# An antibody Fv against a bacterial pyridoxamine 5'-phosphate oxidase domain protein

The starting design was an Fv that lay across two stretches of its target, a bacterial pyridoxamine 5'-phosphate oxidase N-terminal domain-containing protein. None of these binders was made or assayed; structures and binding effects alike were computed.

Target: MNQDSDHEKIGQEFQALRDSLKTVQLATIDSDGNPQASYAPCVWIENDCYLYLSELARHTQNLIANPAISLLLIESEEKSKNLFSRRRIMLQGEVSTIGRDSNQFVIIMAEFKGRFGDFIDVIEPLQDFHLFQINPQSGRFIRGFAQAYDLVGPGLREFKHIDMQSR

Starting design: VH: QVQLKESGPGLVAPSQSLSITCTVSGFSLSLYHLHWVRQPPGKGLEWLGVIYGSGGQEYNSALMSRVSISKDNSKSQVFLKMKSLQTDDTAMYYCARERETDDVILYFFHYWGQGTSVTVSS VL: QAVVTQESALTTSPGETVTLTCRSSTGAQSILIFQNWVQEKPDHLFTGLIGGISNRNPGVPARFSGSLIGDKAALTITGAQTEDEAIYFCALLSTRQWVFGGGTKLTVL

A model of the two together, with the target as the first chain:
């Protein structure tokens, strides 16, 4: 009877975790095909995630050569009730570059300024920085032990419970 | 070991063009930025420009009509070219590289070449 | 464009603490974040010391530290040594361009 209420609660928890984190953990692919772990400050506009990265950073060099990316948004250890089942969001997808001359660039960098302050005024004009949009192709939200949800539907905005016994 | 070495013509007549080569070793030019800086005799440092690992460039706005920077990644060489030389272009010319860092806010002039002297005189 | 101002000369003695300062004519926040300190020793021997606010480059002695003092970037040498006699340049990033100060000649007597 209250499927909409449960779906709304899960969506609220997803948003709360996402919005509680100013940085995201990253996995990128280097020129040898090996994974590289890193992190970056991020902003969200509706359901879209954006990164503003310097060419001097290895993960940026990786993304220019190979746009494949995986993201981990995970609650801090200090706030976790169970370290074996930390709440987290996992996204898999590709990046695309947003050009400096676009209206989108101006809007997104204003969000970076609002979130991170005056430091953004210094790095925004630097031509060796690239603005990436994350284009997720799949994702998963873990709310706790045995409470895993696939992100499904348009824009990956719906939640499908994963029955671990069927796997 | 990171090394940078400048080589240039030494003496150049006024109104002529300058070409200086920075030869690097111990790193890939595709992954790092390379800066050009000069020091006139008895004076301070003047930044001339940078070529990015990706090939993008920025220049000192006061000099941008006369200065160009290019590179050949396969030869590990960066080139500074400067036209319409005047006597006040007499200086030591250096190439420099930043330190690698995962922190986006740290641009260093950590590694320097020994410099090459250029005298503009008739 | 910004003008970067440094003391023209300072004198200290071995074992003393000395602080060099660096100020932008605009007072821009970017100077205080992207400050770089470069040392010039005889025969045009340049070495990068400090980047950002306080990050020492590898191999730089721990007696060198970077900081902010009011609206100025500061390089402090705690326990100066005779080999620290050099010219010290401050550099900042302003509107995609690096601007160097005039340099501070440090004499250690």
């Amino acid at each position: 009877m209250n499927q909409d209420s449960d779906h709304e609660k899960i969506g609220q928890e997803f948003q709360a975790l996402r919005d509680s984190l100013k940085t995201v953990q990253l996995a990128t692919i280097d020129s040898d095909g090996n994974p590289q772990a890193s992190y970056a400050p991020c902003v969200w506009i509706e359901n879209d995630c954006y990164l503003y990265l310097s060419e001097l950073a290895r993960h940026t060099q990786n993304l220019i050569a190979n746009p494949a990316i995986s993201l981990l948004l995970i609650e801090s250890e200090e706030k976790s009730k169970n370290l074996f089942s930390r709440r987290r969001i996992m996204l898999q997808g590709e990046v695309s570059t947003i050009g400096r001359d676009s209206n989108q660039f101006v809007i997104i960098m204003a969000e970076f300024k609002g979130r991170f302050g005056d430091f953004i005024d210094v790095i925004e004009p630097l031509q060796d920085f690239h603005l990436f949009q994350i284009n997720p192709q799949s994702g998963r939200f873990i709310r706790g032990f045995a409470q895993a949800y696939d992100l499904v539907g348009p824009g990956l905005r719906e939640f499908k419970h994963i029955d671990m016994q069927s796997r | 070991q990171v090394q940078l070495k400048e080589s240039g013509p030494g003496l150049v007549a006024p109104s002529q063009s300058l070409s200086i080569t920075c030869t690097v070793s111990g790193f890939s030019l595709s992954l790092y930025h390379l800066h050009w800086v000069r020091q006139p005799p008895g004076k301070g440092l003047e930044w001339l420009g940078v070529i990015y690992g990706s090939g993008g460039q920025e220049y000192n706005s006061a000099l941008m009509s006369r200065v160009s920077i290019s590179k050949d990644n396969s030869k590990s060489q960066v080139f500074l070219k400067m036209k319409s030389l005047q006597t006040d272009d007499t200086a030591m010319y250096y190439c420099a590289r930043e330190r690698e860092t995962d922190d986006v806010i740290l641009y260093f002039f950590h590694y320097w070449g020994q410099g090459t002297s250029v005298t503009v005189s008739s | 464009q910004a003008v970067v101002t440094q003391e023209s000369a300072l004198t200290t003695s071995p074992g003393e603490t000395v602080t060099l300062t660096c100020r932008s004519s605009t007072g821009a926040q970017s100077i205080l974040i992207f400050q770089n300190w470069v040392q010039e020793k005889p025969d045009h021997l340049f070495t990068g010391l400090i980047g950002g606010i306080s990050n020492r480059n590898p191999g730089v002695p721990a007696r060198f530290s970077g900081s902010l003092i009011g609206d100025k970037a500061a390089l402090t040498i705690t326990g100066a040594q005779t080999e620290d006699e050099a010219i010290y340049f401050c550099a900042l990033l302003s509107t995609r361009q690096w601007v160097f100060g005039g340099g501070t000649k440090l004499t250690v007597l």

Numbering is sequential along each chain, with no antibody scheme applied. Binder residues are labelled VH or VL, and unlabelled residues belong to the target.

On the first stretch, VH Ser54 hydrogen-bonded to Glu55, VH Glu98 rested on Leu56, and VH Leu31 met Gln61. On the second, VL Ile33 and VL Phe34 covered a hydrophobic patch around Phe119, while VL Leu93, VL Arg96, VH Tyr52 and VH Val104 lined the segment from Pro125 to Phe129. VH His33 and VH Tyr107 bridged the stretches, each touching Leu56 and hydrogen-bonding to Asp128. The best design at any point served as the baseline for the next variant.

## The bridge from Leu56 to Asp128

The variant with VH L31D and VH H33F was predicted to bind about as well as the start, which remained the baseline. VH Asp31 kept the leucine's packing and backbone hydrogen bond with Gln61. VH Phe33 still lay against Glu55, Leu56 and Asp128, but could not make the histidine's hydrogen bond. Elsewhere, VH Glu58 reached Gln127 and VH Ile105 reached Phe129, perhaps offsetting that loss.

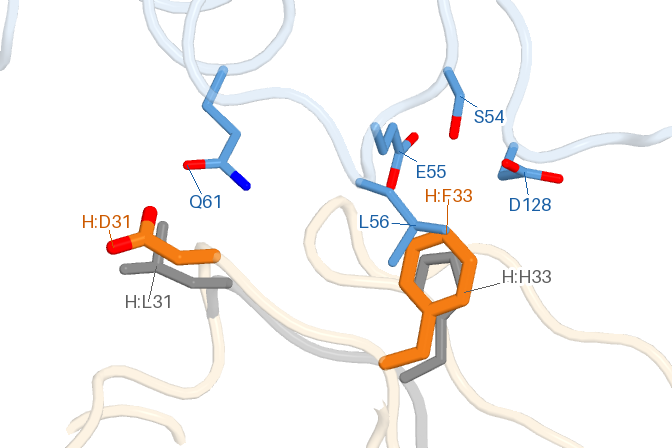
VH L31D and VH H33F, with old side chains in gray, new ones in orange, and target residues including Glu55, Leu56, Gln61 and Asp128 in blue. These views use one predicted model apiece and draw its polar contacts as dashes; the text counts only contacts that most of the models share.

If VH Y107H and VL R96F were adopted, the prediction was that the baseline would be by far the better binder. VH Tyr107 had spanned Leu56 and Leu126 while bonding to Asp128, and VL Arg96 had lain along Pro125, Leu126 and Gln127. The variant could not be placed reliably on the target. Histidine may be too short for the bridge, but either replacement could have been responsible.

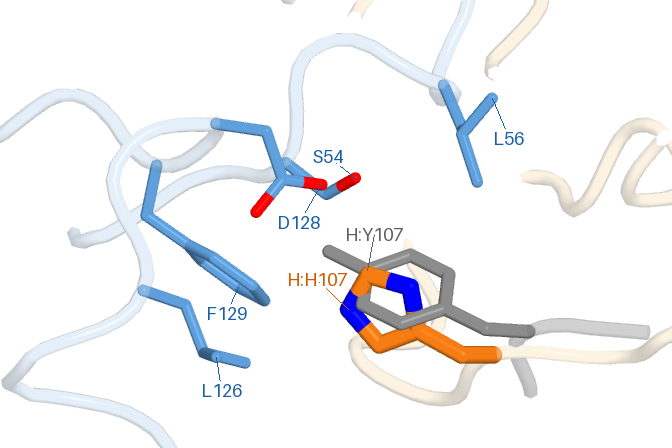
VH Y107H among target Leu56, Leu126, Asp128 and Phe129.

## The helices at Val122 and Gln61

With VL S30D, predicted binding was greatly diminished. The serine had only grazed Val122, and the variant gave no trustworthy complex to inspect. One possibility is that a carboxylate is costly beside this hydrophobic patch and the nearby Asp118.

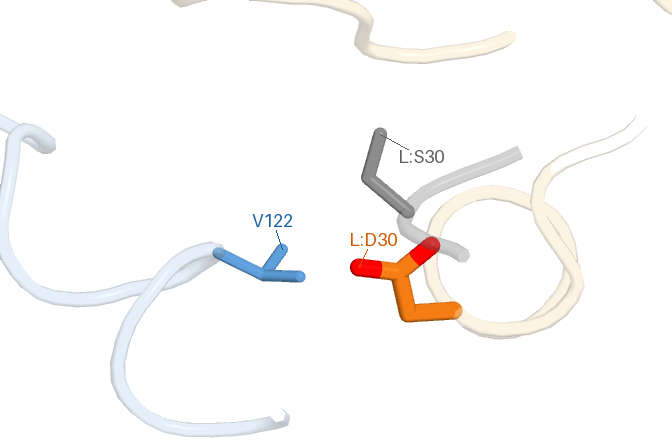
VL S30D beside target Val122.

The VH L31H variant was predicted to bind far worse. The leucine had leaned on Gln61, with a backbone hydrogen bond, and the histidine left the binding mode uncertain. Since aspartate had been tolerated, the ring's shape seemed a likelier cause than polarity, though the contacts did not settle it.

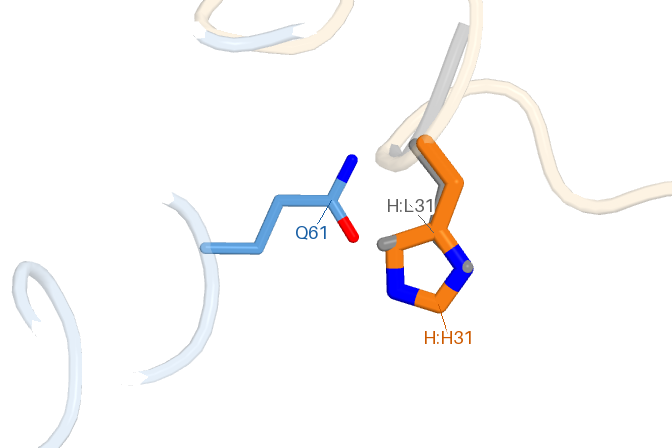
VH L31H near target Gln61, with the variant superimposed on the baseline pose.

Against VH L31G with VH E98D, the baseline was expected to be much the better binder. The original residues had touched Gln61 and Leu56 respectively, and no dependable pose emerged without them. Glycine may have loosened CDR-H1, or the shorter acid may have fallen short of Leu56.

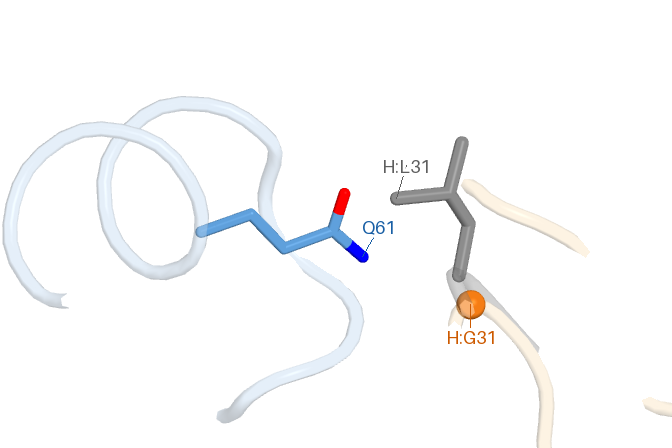
VH L31G beside target Gln61.

VL F34Y sharply diminished modelled binding. The phenylalanine had nestled against Phe119, Val122 and Ile123, whereas the tyrosine variant found no convincing orientation. The only addition was a hydroxyl, which probably lacked room or a polar partner there. The start remained the baseline.

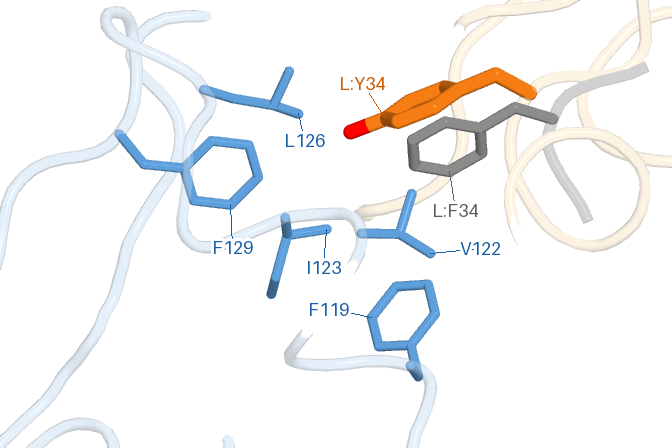
VL F34Y, overlaid on the baseline pose, with target Phe119, Val122, Ile123 and Leu126.

## Around the Glu55 loop

The VH G53I variant was predicted to bind better and became the baseline. Glycine had scarcely reached Glu55, but isoleucine packed against Glu55, Leu56 and Gln61, apparently filling vacant space with a branched hydrocarbon. VH Ile105 also settled onto target Ser54 and Phe129.

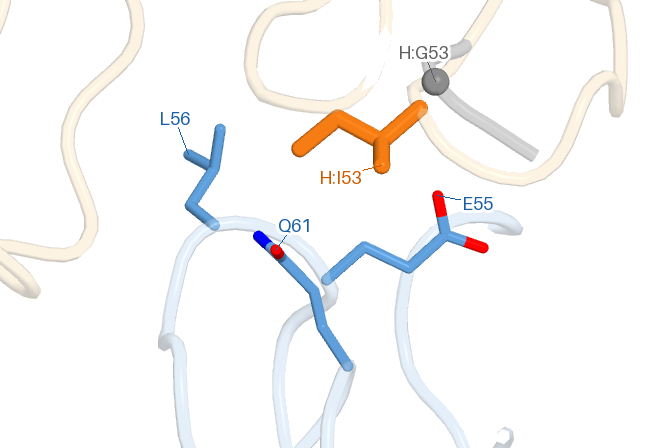
VH G53I with target Glu55, Leu56 and Gln61.

Adding VH H33F alone was expected to match this baseline, and it was not retained. The ring kept the contacts with Leu56 and Asp128 and added Glu55, but gave up the Asp128 hydrogen bond. VH Ile53 also left Leu56, and VH Ile105 left target Ser54. Gains and losses seemed to cancel.

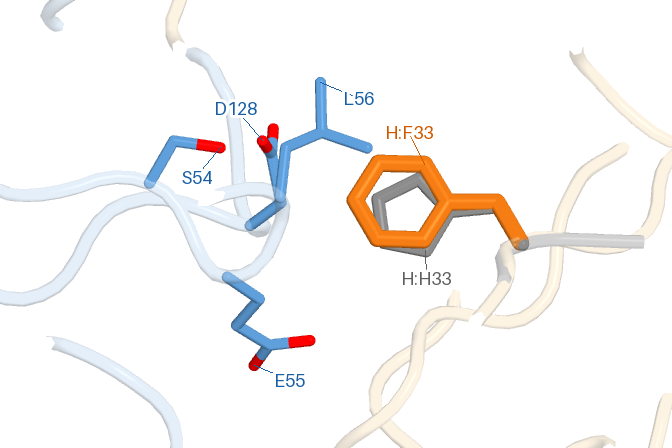
VH H33F with target Ser54, Glu55, Leu56 and Asp128.

With VH L31D alone, predicted binding was preserved and the baseline stood. By now VH Leu31 only brushed Gln61, as did the aspartate, so a charge may have cost little there. VH Ile105 exchanged its contact with target Ser54 for one with Phe119.

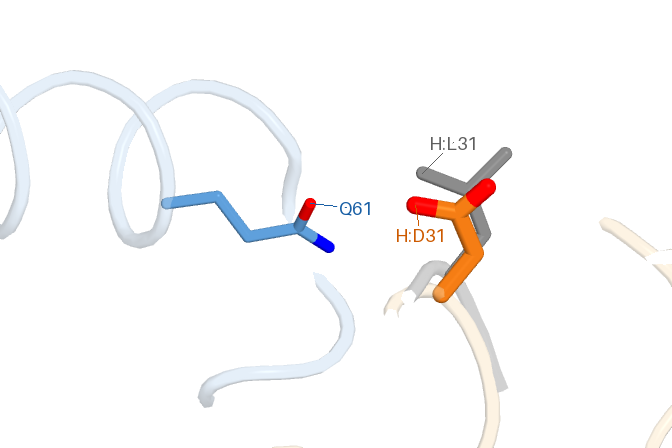
VH L31D beside target Gln61.

The VH S54T variant bound about as well in the prediction and was not carried forward. Threonine kept the serine's backbone and side-chain hydrogen bonds with Glu55, as a conserved hydroxyl would allow. Its added packing on that residue brought no evident benefit.

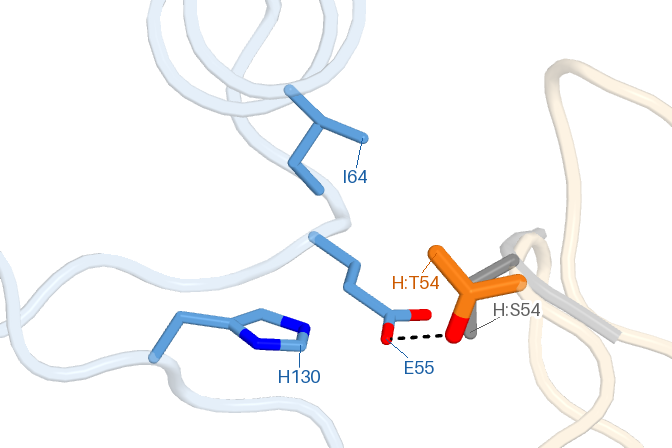
VH S54T with target Glu55, Ile64 and His130.

## CDR-H3 and the neighbouring loops

Combining VH I105W, VL L93I and VL R96K was expected to match the baseline, which stayed. VH Trp105 touched target Ser54 and Phe129 as isoleucine had, and VL Lys96 kept the arginine's contact with Pro125. VL Ile93 largely withdrew from Leu126. The larger ring thus found no new partners, although opposing effects could have been hidden in the combination.

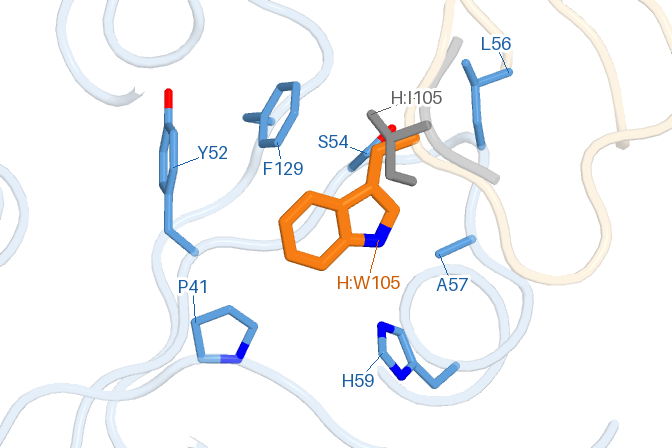
VH I105W amid target residues including Ser54, Leu56 and Phe129.

With VH D102F, VH D103E and VL S30M, computed binding was preserved, and none was kept. The salt bridge from VH Asp102 to Arg58 disappeared, as did the hydrogen bond from VH Asp103 to its backbone, and neither new residue made a lasting contact. VL Met30, however, extended over Asp118, Phe119 and Val122, where serine had barely reached. That largely nonpolar packing may have compensated.

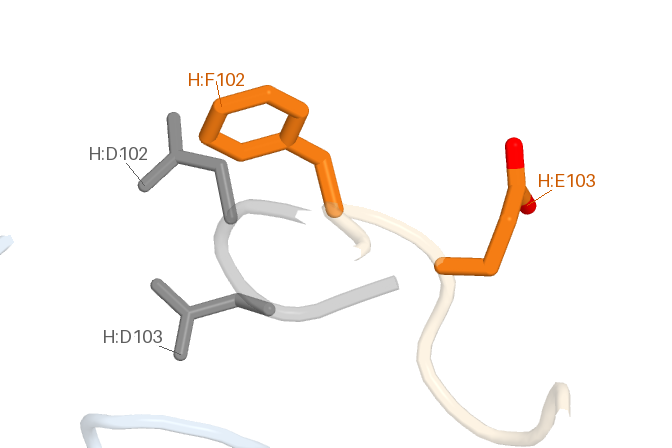
VH D102F and VH D103E, with the old binder superimposed on the new pose and no target residue near enough to draw.

The variant carrying VH Y52K, VH D102W and VL F34E was predicted to bind far worse and had no credible pose. It removed the VH Tyr52 ring from Gln127 and Asp128, the VH Asp102 charge from Arg58, and the VL Phe34 ring from Val122 and Ile123. A carboxylate where even tyrosine had fared badly was an obvious suspect, but its effect was not isolated.

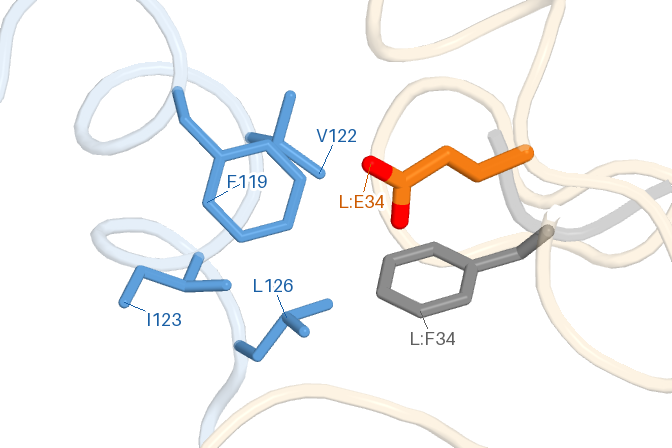
VL F34E facing target Phe119, Val122, Ile123 and Leu126.

## The loops at Leu56 and Gln127

Once VH H33F, VH Q57T and VH V104E went in, the baseline was outperformed in predicted binding, and all three were carried forward. VH Phe33 again traded the Asp128 hydrogen bond for packing on Glu55. VH position 57 made no stable contact before or after, and VH Glu104 just skimmed Leu56, where the valine had by then no steady partner. VH Ile53 lost its packing on Glu55 and Leu56. These contacts did not explain the gain, and VH H33F alone had been neutral.

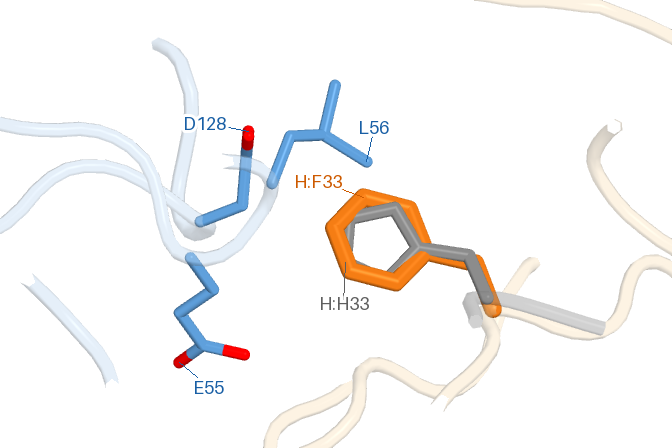
VH H33F against target Glu55, Leu56 and Asp128.

With VH E58D and VL R96K, predicted binding was enhanced, and the pair joined the baseline. VH Glu58 had hardly touched Gln127, whereas the shorter aspartate packed against it and hydrogen-bonded to its backbone. VL Lys96 lay on Pro125 as arginine had. A better-placed carboxylate was a plausible explanation, but neither replacement was tried alone.

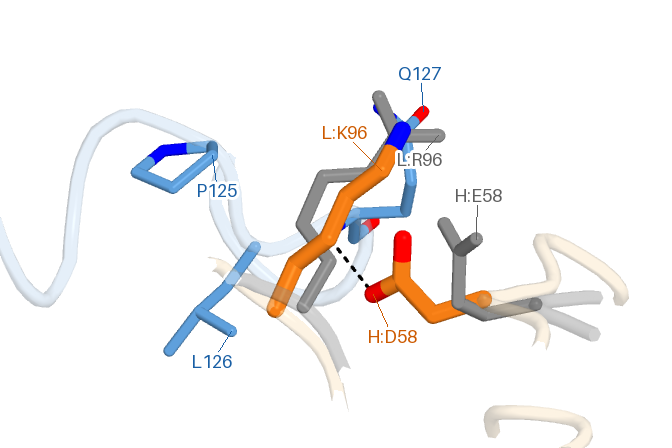
VH E58D and VL R96K along target Pro125, Leu126 and Gln127.

The variant with VH T101I and VL S30T was predicted to bind about as well, leaving the baseline unchanged. VH Ile101 still packed on Leu56 but lacked the hydroxyl for threonine's bond to its backbone. VL Thr30 sat more fully on Val122 than serine had, and VH Asp103 gained a main-chain hydrogen bond with Leu56, which may have balanced the loss.

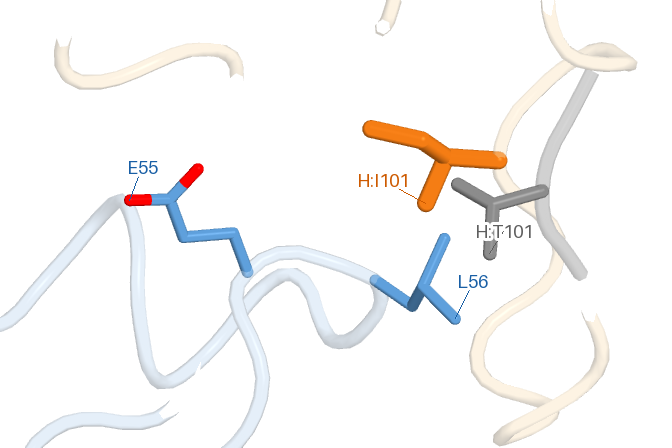
VH T101I beside target Glu55 and Leu56.

## The interface as a whole

The best design carried VH H33F, G53I, Q57T, E58D and V104E, together with VL R96K. It was predicted to bind far better than the start, through a confidently modelled interface.

Final design: VH: QVQLKESGPGLVAPSQSLSITCTVSGFSLSLYFLHWVRQPPGKGLEWLGVIYISGGTDYNSALMSRVSISKDNSKSQVFLKMKSLQTDDTAMYYCARERETDDEILYFFHYWGQGTSVTVSS VL: QAVVTQESALTTSPGETVTLTCRSSTGAQSILIFQNWVQEKPDHLFTGLIGGISNRNPGVPARFSGSLIGDKAALTITGAQTEDEAIYFCALLSTKQWVFGGGTKLTVL

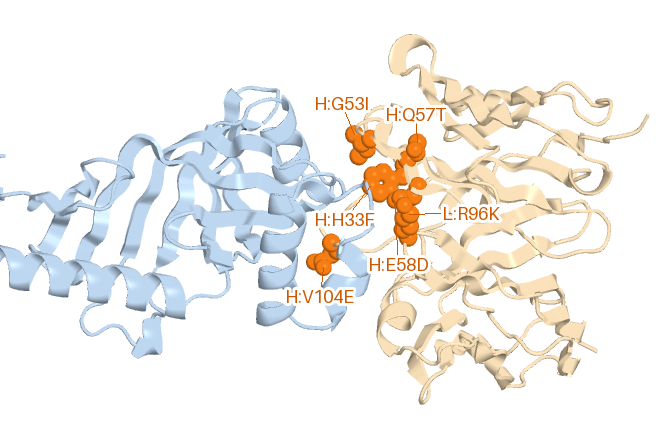
The final complex, with the target in pale blue, the binder in pale orange, and side chains that differ from the start as orange spheres.

The predictions favored a binder that held both stretches of the target, with VH Tyr107 bridging Leu56, Leu126 and Asp128 and a ring, histidine or phenylalanine, at VH 33. Near Glu55 they favored isoleucine over glycine at VH 53, the only gain traced to a single replacement, and accepted either serine or threonine at VH 54. The best model also used short polar side chains to reach target backbone: VH Asp58 at Gln127, VH Thr101 at Leu56, and VH Asp103 at Arg58, where it formed a salt bridge too.

Along the second stretch, the favored surface was mostly nonpolar, with VL Ile33 and VL Phe34 on the Phe119 patch, VL Leu93 on Leu126 and VH Ile105 on Phe129. VH Tyr52 covered Gln127 and Asp128, and a long basic side chain at VL 96 lay on Pro125. The predictions argued directly against tyrosine at VL 34, aspartate at VL 30 and histidine at VH 31. They also disfavored the combinations that removed VH Tyr107, removed VH Tyr52 while charging VL 34, or shortened VH 31 and VH 98 together, though no single replacement in those could be blamed.